A binder for this site has to fit against exposed tyrosine rings, lie close to glycine-rich loops that offer little besides backbone, and accommodate several positively charged arginines. The site belongs to an NlpC/P60 domain-containing protein from Streptosporangiales, and the starting binder was a helical minibinder of 78 residues. All structures here were modeled, and the effects on binding are estimates that no experiment has tested.

The target sequence: MVTSAATIGASLLVAGPVQAAAAPQQAATVSALTSVSKARAAKQKSRANYAVRYAYKQIGDPYRYGGTGPGSWDCSGLAGGSWRKAGVKLPRTTQQIYRAVKFKVSWKGAVAGDLLFFYGGKSHMGIYVGNGYMIHAPGSGRRVKKVKLNSYYKRNFSGAVRPGY

The starting binder sequence: QEYNIPSEEMIEKIYESLKKNIKSEEGLELYLRMRREIDEYLKKGDLKGASELMYEYFAKFEELYEKEEEEEEEEEEQ

Predicted structure:
Amino acid sequence: MVTSAATIGASLLVAGPVQAAAAPQQAATVSALTSVSKARAAKQKSRANYAVRYAYKQIGDPYRYGGTGPGSWDCSGLAGGSWRKAGVKLPRTTQQIYRAVKFKVSWKGAVAGDLLFFYGGKSHMGIYVGNGYMIHAPGSGRRVKKVKLNSYYKRNFSGAVRPGY
Amino acid sequence: QEYNIPSEEMIEKIYESLKKNIKSEEGLELYLRMRREIDEYLKKGDLKGASELMYEYFAKFEELYEKEEEEEEEEEEQ
């Protein structure tokens, strides 16, 4: 009875080496990409802060259909001008900006510098400045102003993007 | 640089969006007036005028919404 049980020890070597050997190369690649991603995020944040400060300085400027600054603006001209001063060029119109900026943002996920879009066809836009406020050029006969994003704006929200990446 | 000119399709989407804000007879009247006035500009091919008037109506709807919200809150507190 029972004489051949001595060779089972070889099967205990199965689990370890292949998975461990692969991880260092993947970890180094992930670490390098993480460092580049952090640098891009920091630069984007710096540019967003600059764009927000620029937009604040335009409060009181009149609305002008087709306006791209200086001194007068339409909604996308203000957004484009603010981000251009921050070193990021955006297309001219609200719809073009939405299409061109691939980083899409939800209402809840918006942070300062993000561009918010309103109404059907994304016909209006502004720059979010944090704390539930945006700056926008609201229309003919009016001036660039800071407004609270109350439930009316939330109901009419149609998208948001994060430029600068 | 007049590129924020809405197409007829885009204007219809704006109409649908603003219709959702109607809570009252005043809101319905504002909506119907908006449609009539903007459609007159579109008939003339005056897209710039239509766009400018539309922005005026955005402000009117916002003001009406705020007024109606205040009235609802006051009635509930009474």

In the starting model, the binder's N-terminal loop lay near the target's Tyr65 and Arg92 to Gln96. Helix 1 ran past the target's Tyr119 to Ser123, while helix 3 stretched from the target's Tyr65 across His124 to Tyr152. Each round was compared with the current lead, initially the starting design. Residues below belong to the binder unless assigned to the target.

The first round put lysine in place of Leu18, tryptophan in place of Asn21 and tyrosine in place of Glu52. In helix 1, Leu18 had rested on the target's Tyr119, and Asn21 had met the target's Tyr152 while hydrogen bonding to its Asn156. Glu52, in helix 3, had touched the target's Tyr65. The combination was predicted to weaken binding greatly and was dropped. No reliable complex emerged, so the cost could not be traced to any one mutation.

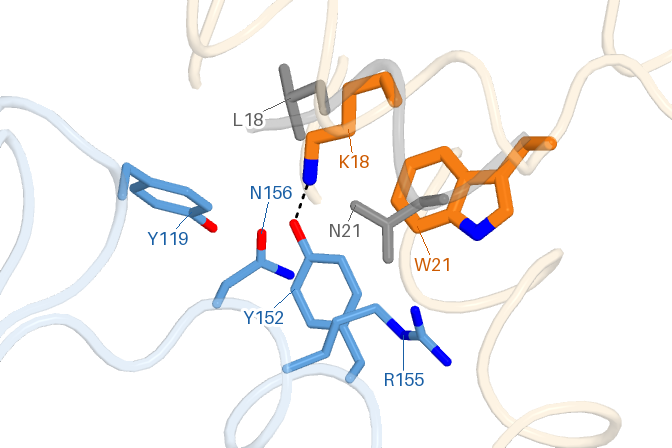
Lysine in place of Leu18 and tryptophan in place of Asn21 near the target's Tyr119, Tyr152 and Asn156, with old side chains gray, new ones orange and target residues blue. Throughout, dashed lines are the polar contacts of just the one model drawn; the description keeps to bonds found in a majority of the models.

Next came alanine in place of Gln1, tryptophan in place of Tyr55 and lysine in place of Glu66. Gln1 had only grazed the target's Arg92. In helix 3, Tyr55 had lain against the target's His124 and Gly139, hydrogen bonding to that histidine and the target's Ser123 backbone, and Glu66 had hydrogen bonded to the target's Asn150. The predicted effect was strongly deleterious, and the binder could not be placed with confidence. Tryptophan may have been too bulky, although the other mutations could also have been responsible.

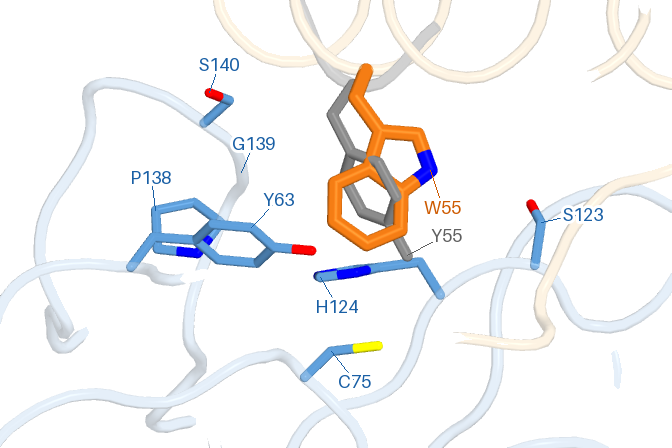
Tryptophan in place of Tyr55, with the target's Ser123, His124 and Gly139.

Round three tested histidine in place of Tyr55 alone, at that same contact with the target's Ser123, His124 and Gly139. This was predicted to strengthen binding, and the variant became the current lead. His55 kept the hydrogen bond to the target's Ser123 backbone and nestled against its Tyr63 and His124. Phe58 now also reached the target's His124 and Tyr3 its Tyr65, though Glu62 lost a hydrogen bond to its Tyr153. The smaller polar ring probably let neighboring side chains settle closer.

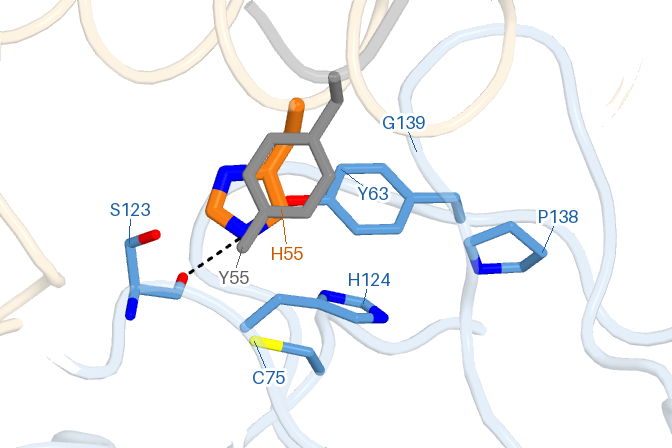
Histidine in place of Tyr55, with the target's Tyr63, Ser123 and His124.

With His55 retained, round four introduced lysine in place of Glu52, which had leaned on the target's Tyr65. A large loss of binding was predicted, and the lead stood. The model gave no dependable arrangement of the two proteins, and the original contact did not explain such sensitivity.

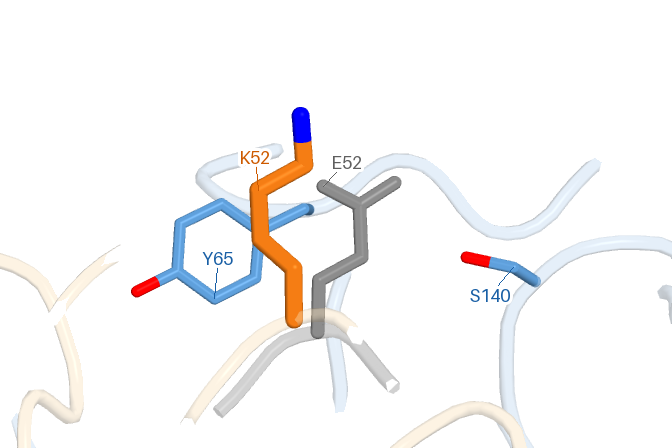
Lysine in place of Glu52, near the target's Tyr65 and Ser140.

Round five combined aspartate in place of Lys23, asparagine in place of His55 and leucine in place of Glu62. Lys23, in a loop, had no lasting partner. His55 had engaged the target's Tyr63, Ser123 and His124, and Glu62 of helix 3 had lain against the target's Tyr152 and Tyr153. Together these were predicted to be highly deleterious, and again the binding geometry was unresolved. Asparagine can hydrogen bond but lacks a ring to set against aromatic neighbors, one possible cause that this round did not isolate.

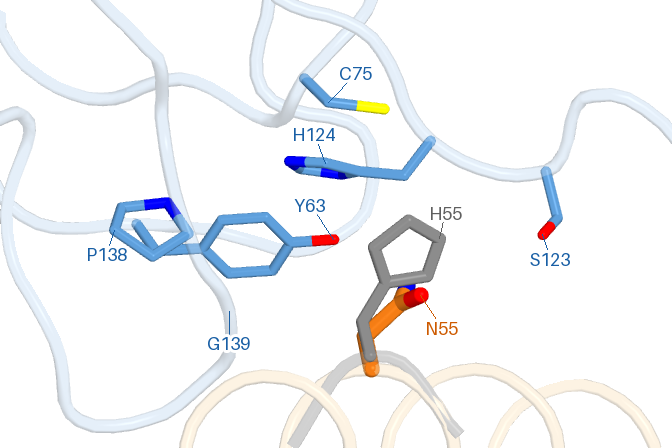
Asparagine in place of His55, overlaid on the earlier design's pose beside the target's Tyr63, Ser123 and His124.

Round six brought lysine in place of Glu2, isoleucine in place of Pro6 and alanine in place of Glu62. In the N-terminal loop, Glu2 had hydrogen bonded through its backbone to the target's Arg92, and Pro6 had made no steady contact. Glu62 still lay against the target's Tyr152 and Tyr153. The set was predicted to strengthen binding greatly, and all three mutations joined His55 in the current lead.

Lys2 kept the backbone bond and touched the target's Gly66, despite the like charge of its Arg64 nearby. Ile6 reached the target's Ser123, and Ala62 stayed against its Tyr152. Asn4 gained a backbone hydrogen bond to the target's Tyr65 and Glu56 met its Ser140, while helix 1 gave up some contacts. A better seated loop and a smaller, uncharged residue beside the tyrosine plausibly helped, but the credit could not be divided.

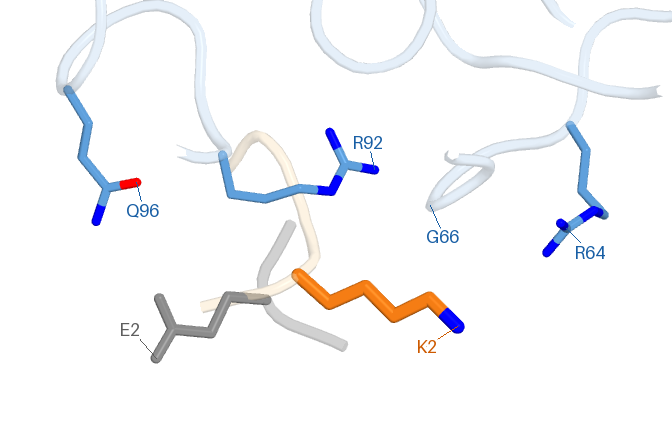
Lysine in place of Glu2, with the target's Arg64, Gly66 and Arg92.

The seventh round placed lysine in place of Glu70, a residue far along helix 3 with no regular target contact. The charge reversal was predicted to be neutral and was not kept. Lys70 likewise found no partner, which probably explained the indifference, although Lys23 now lay near the target's similarly charged Arg155.

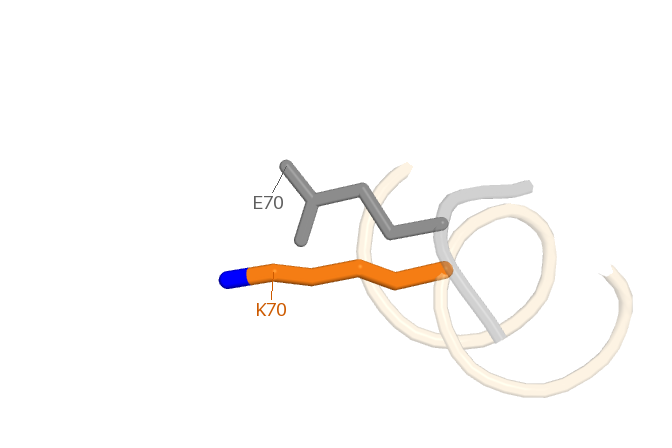
Lysine in place of Glu70, with no target residue close enough to be drawn.

Round eight used proline in place of Glu63, whose carboxylate had formed a salt bridge from helix 3 to the target's Arg142. Predicted binding weakened sharply, so Glu63 stayed. Pro63 scarcely reached the arginine, Ala59 lost contact with it too, and Phe61 left the target's Tyr152. Helix 1 regained some contacts, evidently without compensating. Losing the charge pair probably mattered, and proline, which lacks a backbone amide hydrogen, may also have distorted the helix.

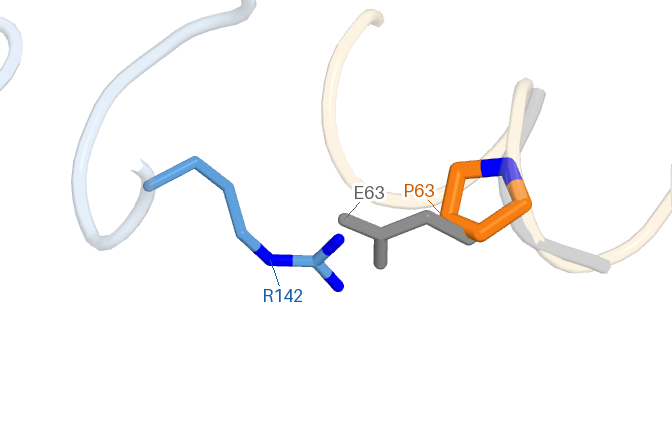
Proline in place of Glu63, beside the target's Arg142.

In round nine the mutation was arginine in place of Phe58, a helix 3 ring set against the target's Tyr119, Ser123 and His124. It was predicted to be severely deleterious and was discarded. Arg58 still touched the target's Tyr119 and His124, and added hydrogen bonds to that histidine and the target's Pro138 backbone. However, Asn4 lost its bonds to the target's Tyr65 and Ser76. The new hydrogen bonds apparently could not repay the loss of a hydrophobic ring and the cost of drawing a charge out of water.

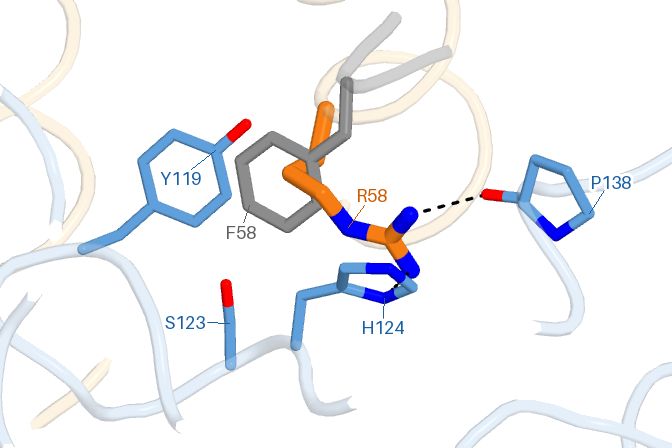
Arginine in place of Phe58, with the target's Tyr119, Ser123, His124 and Pro138.

Round ten joined aspartate in place of Met10, lysine in place of Glu52 and lysine in place of Glu56. Met10 of helix 1 had covered the target's Gly120 and Gly121, while the glutamates had touched its Tyr65 and Ser140, respectively. The prediction was neutral, leaving the lead unchanged. Each replacement kept those contacts, and Asp10 added a hydrogen bond to the target's Gln95. Lys52, so costly in round four, was tolerated here, suggesting that its effect depended on the surrounding sequence.

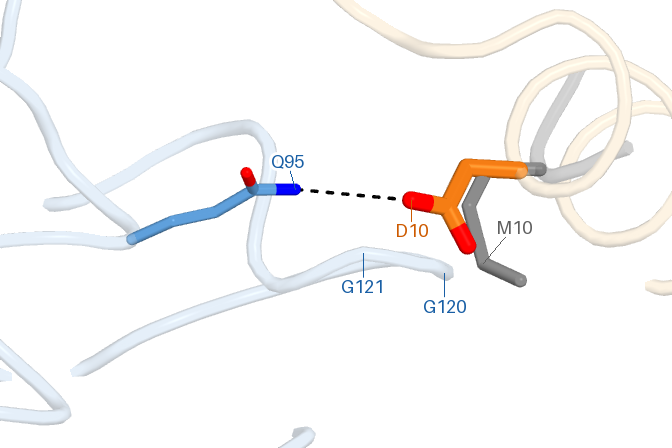
Aspartate in place of Met10, with the target's Gln95, Gly120 and Gly121.

The eleventh round altered helix 3 with leucine in place of Lys60, lysine in place of Glu70 and alanine in place of Glu74. Lys60 had just brushed the target's Arg142, and neither glutamate had a stable partner. Binding was predicted to stay about the same, and none was adopted. Leu60 was equally marginal and the others remained free, so these positions probably lay too far out to matter much.

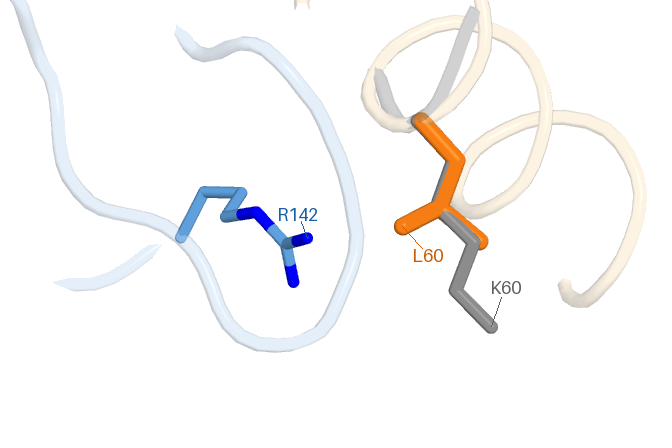
Leucine in place of Lys60, near the target's Arg142.

Round twelve examined lysine in place of Glu56 by itself, where the glutamate had rested on the target's Ser140. This was predicted to be neutral, and the lead was retained. Lys56 held the same contact, while Lys60 sat close to the target's positive Arg142. Touching the serine seemed not to require a particular charge.

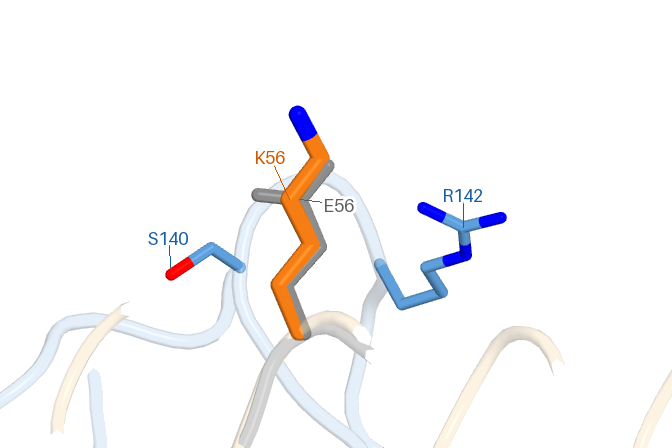
Lysine in place of Glu56, with the target's Ser140 and Arg142.

Round thirteen carried phenylalanine in place of Met10, arginine in place of Glu63 and methionine in place of Tyr65. Met10 had lain over the target's Gly120 and Gly121, Glu63 had paired with its Arg142, and the binder's Tyr65, in helix 3, had met the target's Asn150 and Tyr152. These mutations were predicted to weaken binding drastically and yielded no trustworthy complex. Turning a salt bridge into a meeting of arginines was a likely contributor, though it was not tested alone.

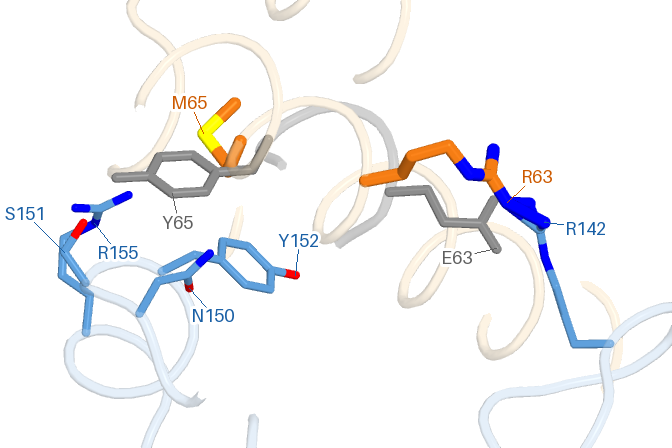
Methionine in place of the binder's Tyr65 and arginine in place of Glu63, with the target's Arg142, Asn150 and Tyr152.

Round fourteen tried tyrosine in place of Phe61, which had rested on the target's Tyr152 from helix 3. Little change in binding was predicted, and Phe61 remained. Tyr61 preserved the contact, and Asn21 came against the target's Arg155. The ring presumably did the same work either way, with the hydroxyl finding no partner on the target.

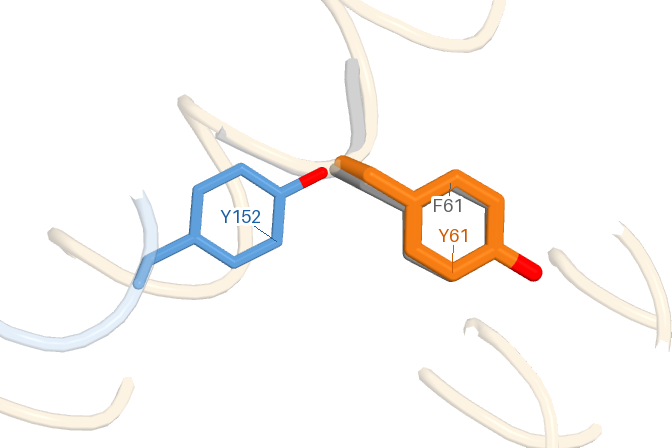
Tyrosine in place of Phe61, beside the target's Tyr152.

In round fifteen, lysine in place of the binder's Tyr65 changed the residue adjoining the target's Asn150 and Tyr152. The mutation was predicted to be neutral and was not carried forward. Lys65 still lay along the target's Tyr152, despite approaching its positive Arg155. The hydrocarbon stretch of lysine may have stood in adequately for the ring.

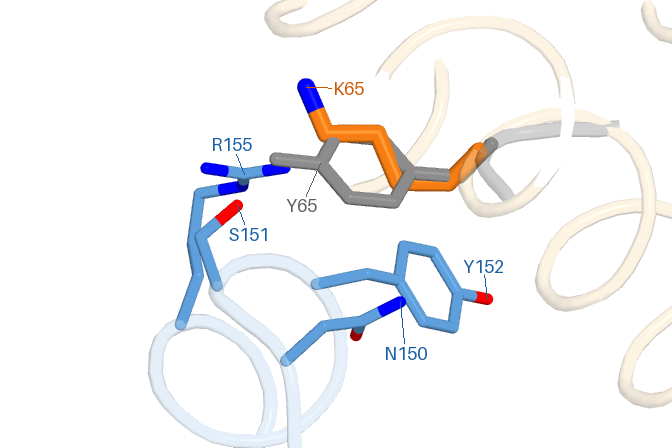
Lysine in place of the binder's Tyr65, with the target's Asn150, Tyr152 and Arg155.

Round sixteen grouped lysine in place of Glu56, alanine in place of Phe58 and phenylalanine in place of the binder's Tyr65. Glu56 had touched the target's Ser140, Phe58 its Tyr119, Ser123 and His124, and the tyrosine its Asn150 and Tyr152. The group was predicted to be very deleterious, with no credible docking arrangement. Because Lys56 alone had been neutral and position 65 had tolerated lysine, removal of the Phe58 ring was the main suspect.

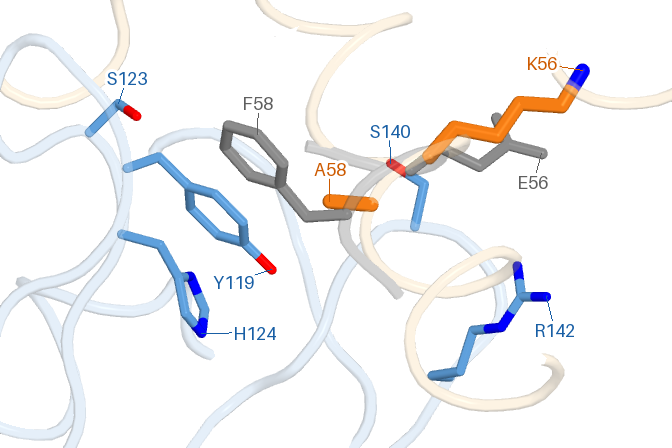
Alanine in place of Phe58 and lysine in place of Glu56, overlaid on the earlier design's pose near the target's Tyr119, His124 and Ser140.

Round seventeen had glutamate in place of Lys2, arginine in place of His55 and phenylalanine in place of the binder's Tyr65. Lys2 had engaged the target's Gly66 and Arg92, His55 by now rested on the target's Tyr65, and the binder's tyrosine adjoined the target's Asn150 and Tyr152. A steep fall in binding was predicted, and the variant was rejected. Glu2 only skimmed the target's Tyr65, Arg55 hydrogen bonded to its Ser123 backbone, and Phe65 kept its Tyr152. The backbone bond to the target's Tyr65 passed from Asn4 to Tyr3, so a shifted loop may have contributed, as may the missing histidine ring.

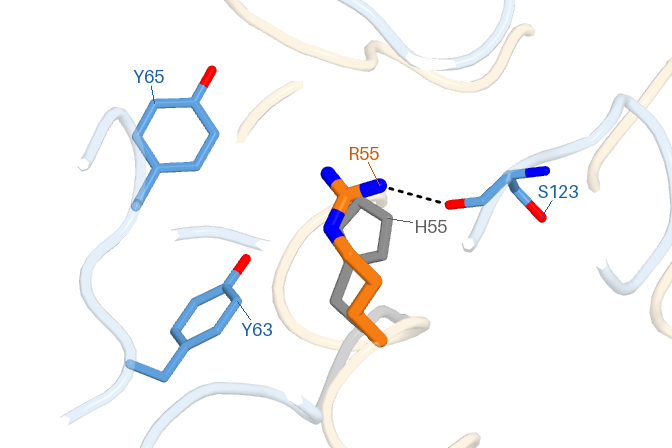
Arginine in place of His55, with the target's Tyr63, Tyr65 and Ser123.

Round eighteen introduced glycine in place of Lys2, methionine in place of Ile14 and phenylalanine in place of Glu63. Lys2 had met the target's Gly66 and Arg92, Ile14 of helix 1 its Tyr119 and Gly120, and Glu63 its Arg142. The combination was predicted to weaken binding substantially and was set aside. Gly2 kept only the backbone bond, Met14 made glancing contact, and Phe63 had no consistent partner. Asn4 also lost its hold on the target's Tyr65, Thr93 and Thr94. A loosened loop and a missing salt bridge were both plausible causes.

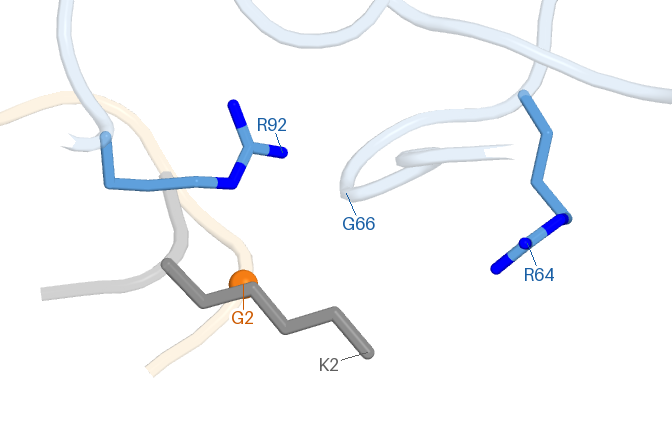
Glycine in place of Lys2, with the target's Arg64, Gly66 and Arg92.

The best design overall was therefore the lead from round six, carrying Lys2, Ile6, His55 and Ala62. It was predicted to bind far more strongly than the starting design, with a confidently modeled interface.

Its sequence: QKYNIISEEMIEKIYESLKKNIKSEEGLELYLRMRREIDEYLKKGDLKGASELMHEYFAKFAELYEKEEEEEEEEEEQ

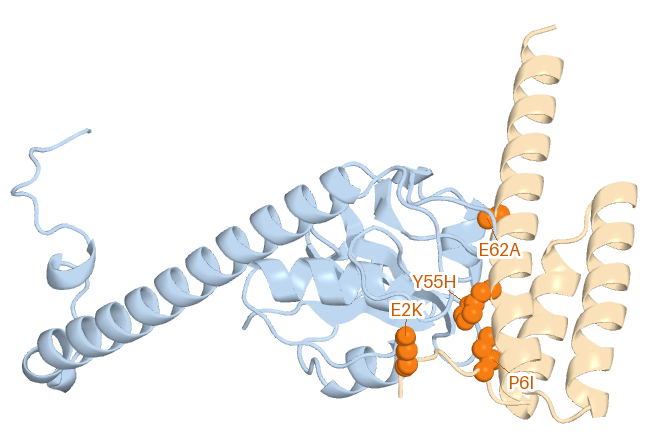
The whole final complex, with the target pale blue, the binder pale orange and side chains that differ from the start as orange spheres.

For this target, the predictions favored a helix 3 with a hydrophobic aromatic ring at 58 against the target's Tyr119, Ser123 and His124, a compact histidine at 55, and glutamate at 63 opposite the target's Arg142. Around the target's Tyr152, they accepted phenylalanine or tyrosine at 61 and tyrosine or lysine at 65. They also favored an N-terminal loop anchored by Asn4's hydrogen bonds to the target's Tyr65, Ser76 and Thr94, with Lys2, Ile6 and Ala62 supported only as a set. In helix 1, Met10 and Ile14 covered the target's glycine-rich loop, though neither was tested alone. Charge seemed to matter little at 56, 60, 70 and 74, while lysine at 52 depended on context. The predictions argued chiefly against replacing the ring at 58, even for extra hydrogen bonds, giving up the acid or breaking the helix at 63, and loosening Asn4's grip on the target.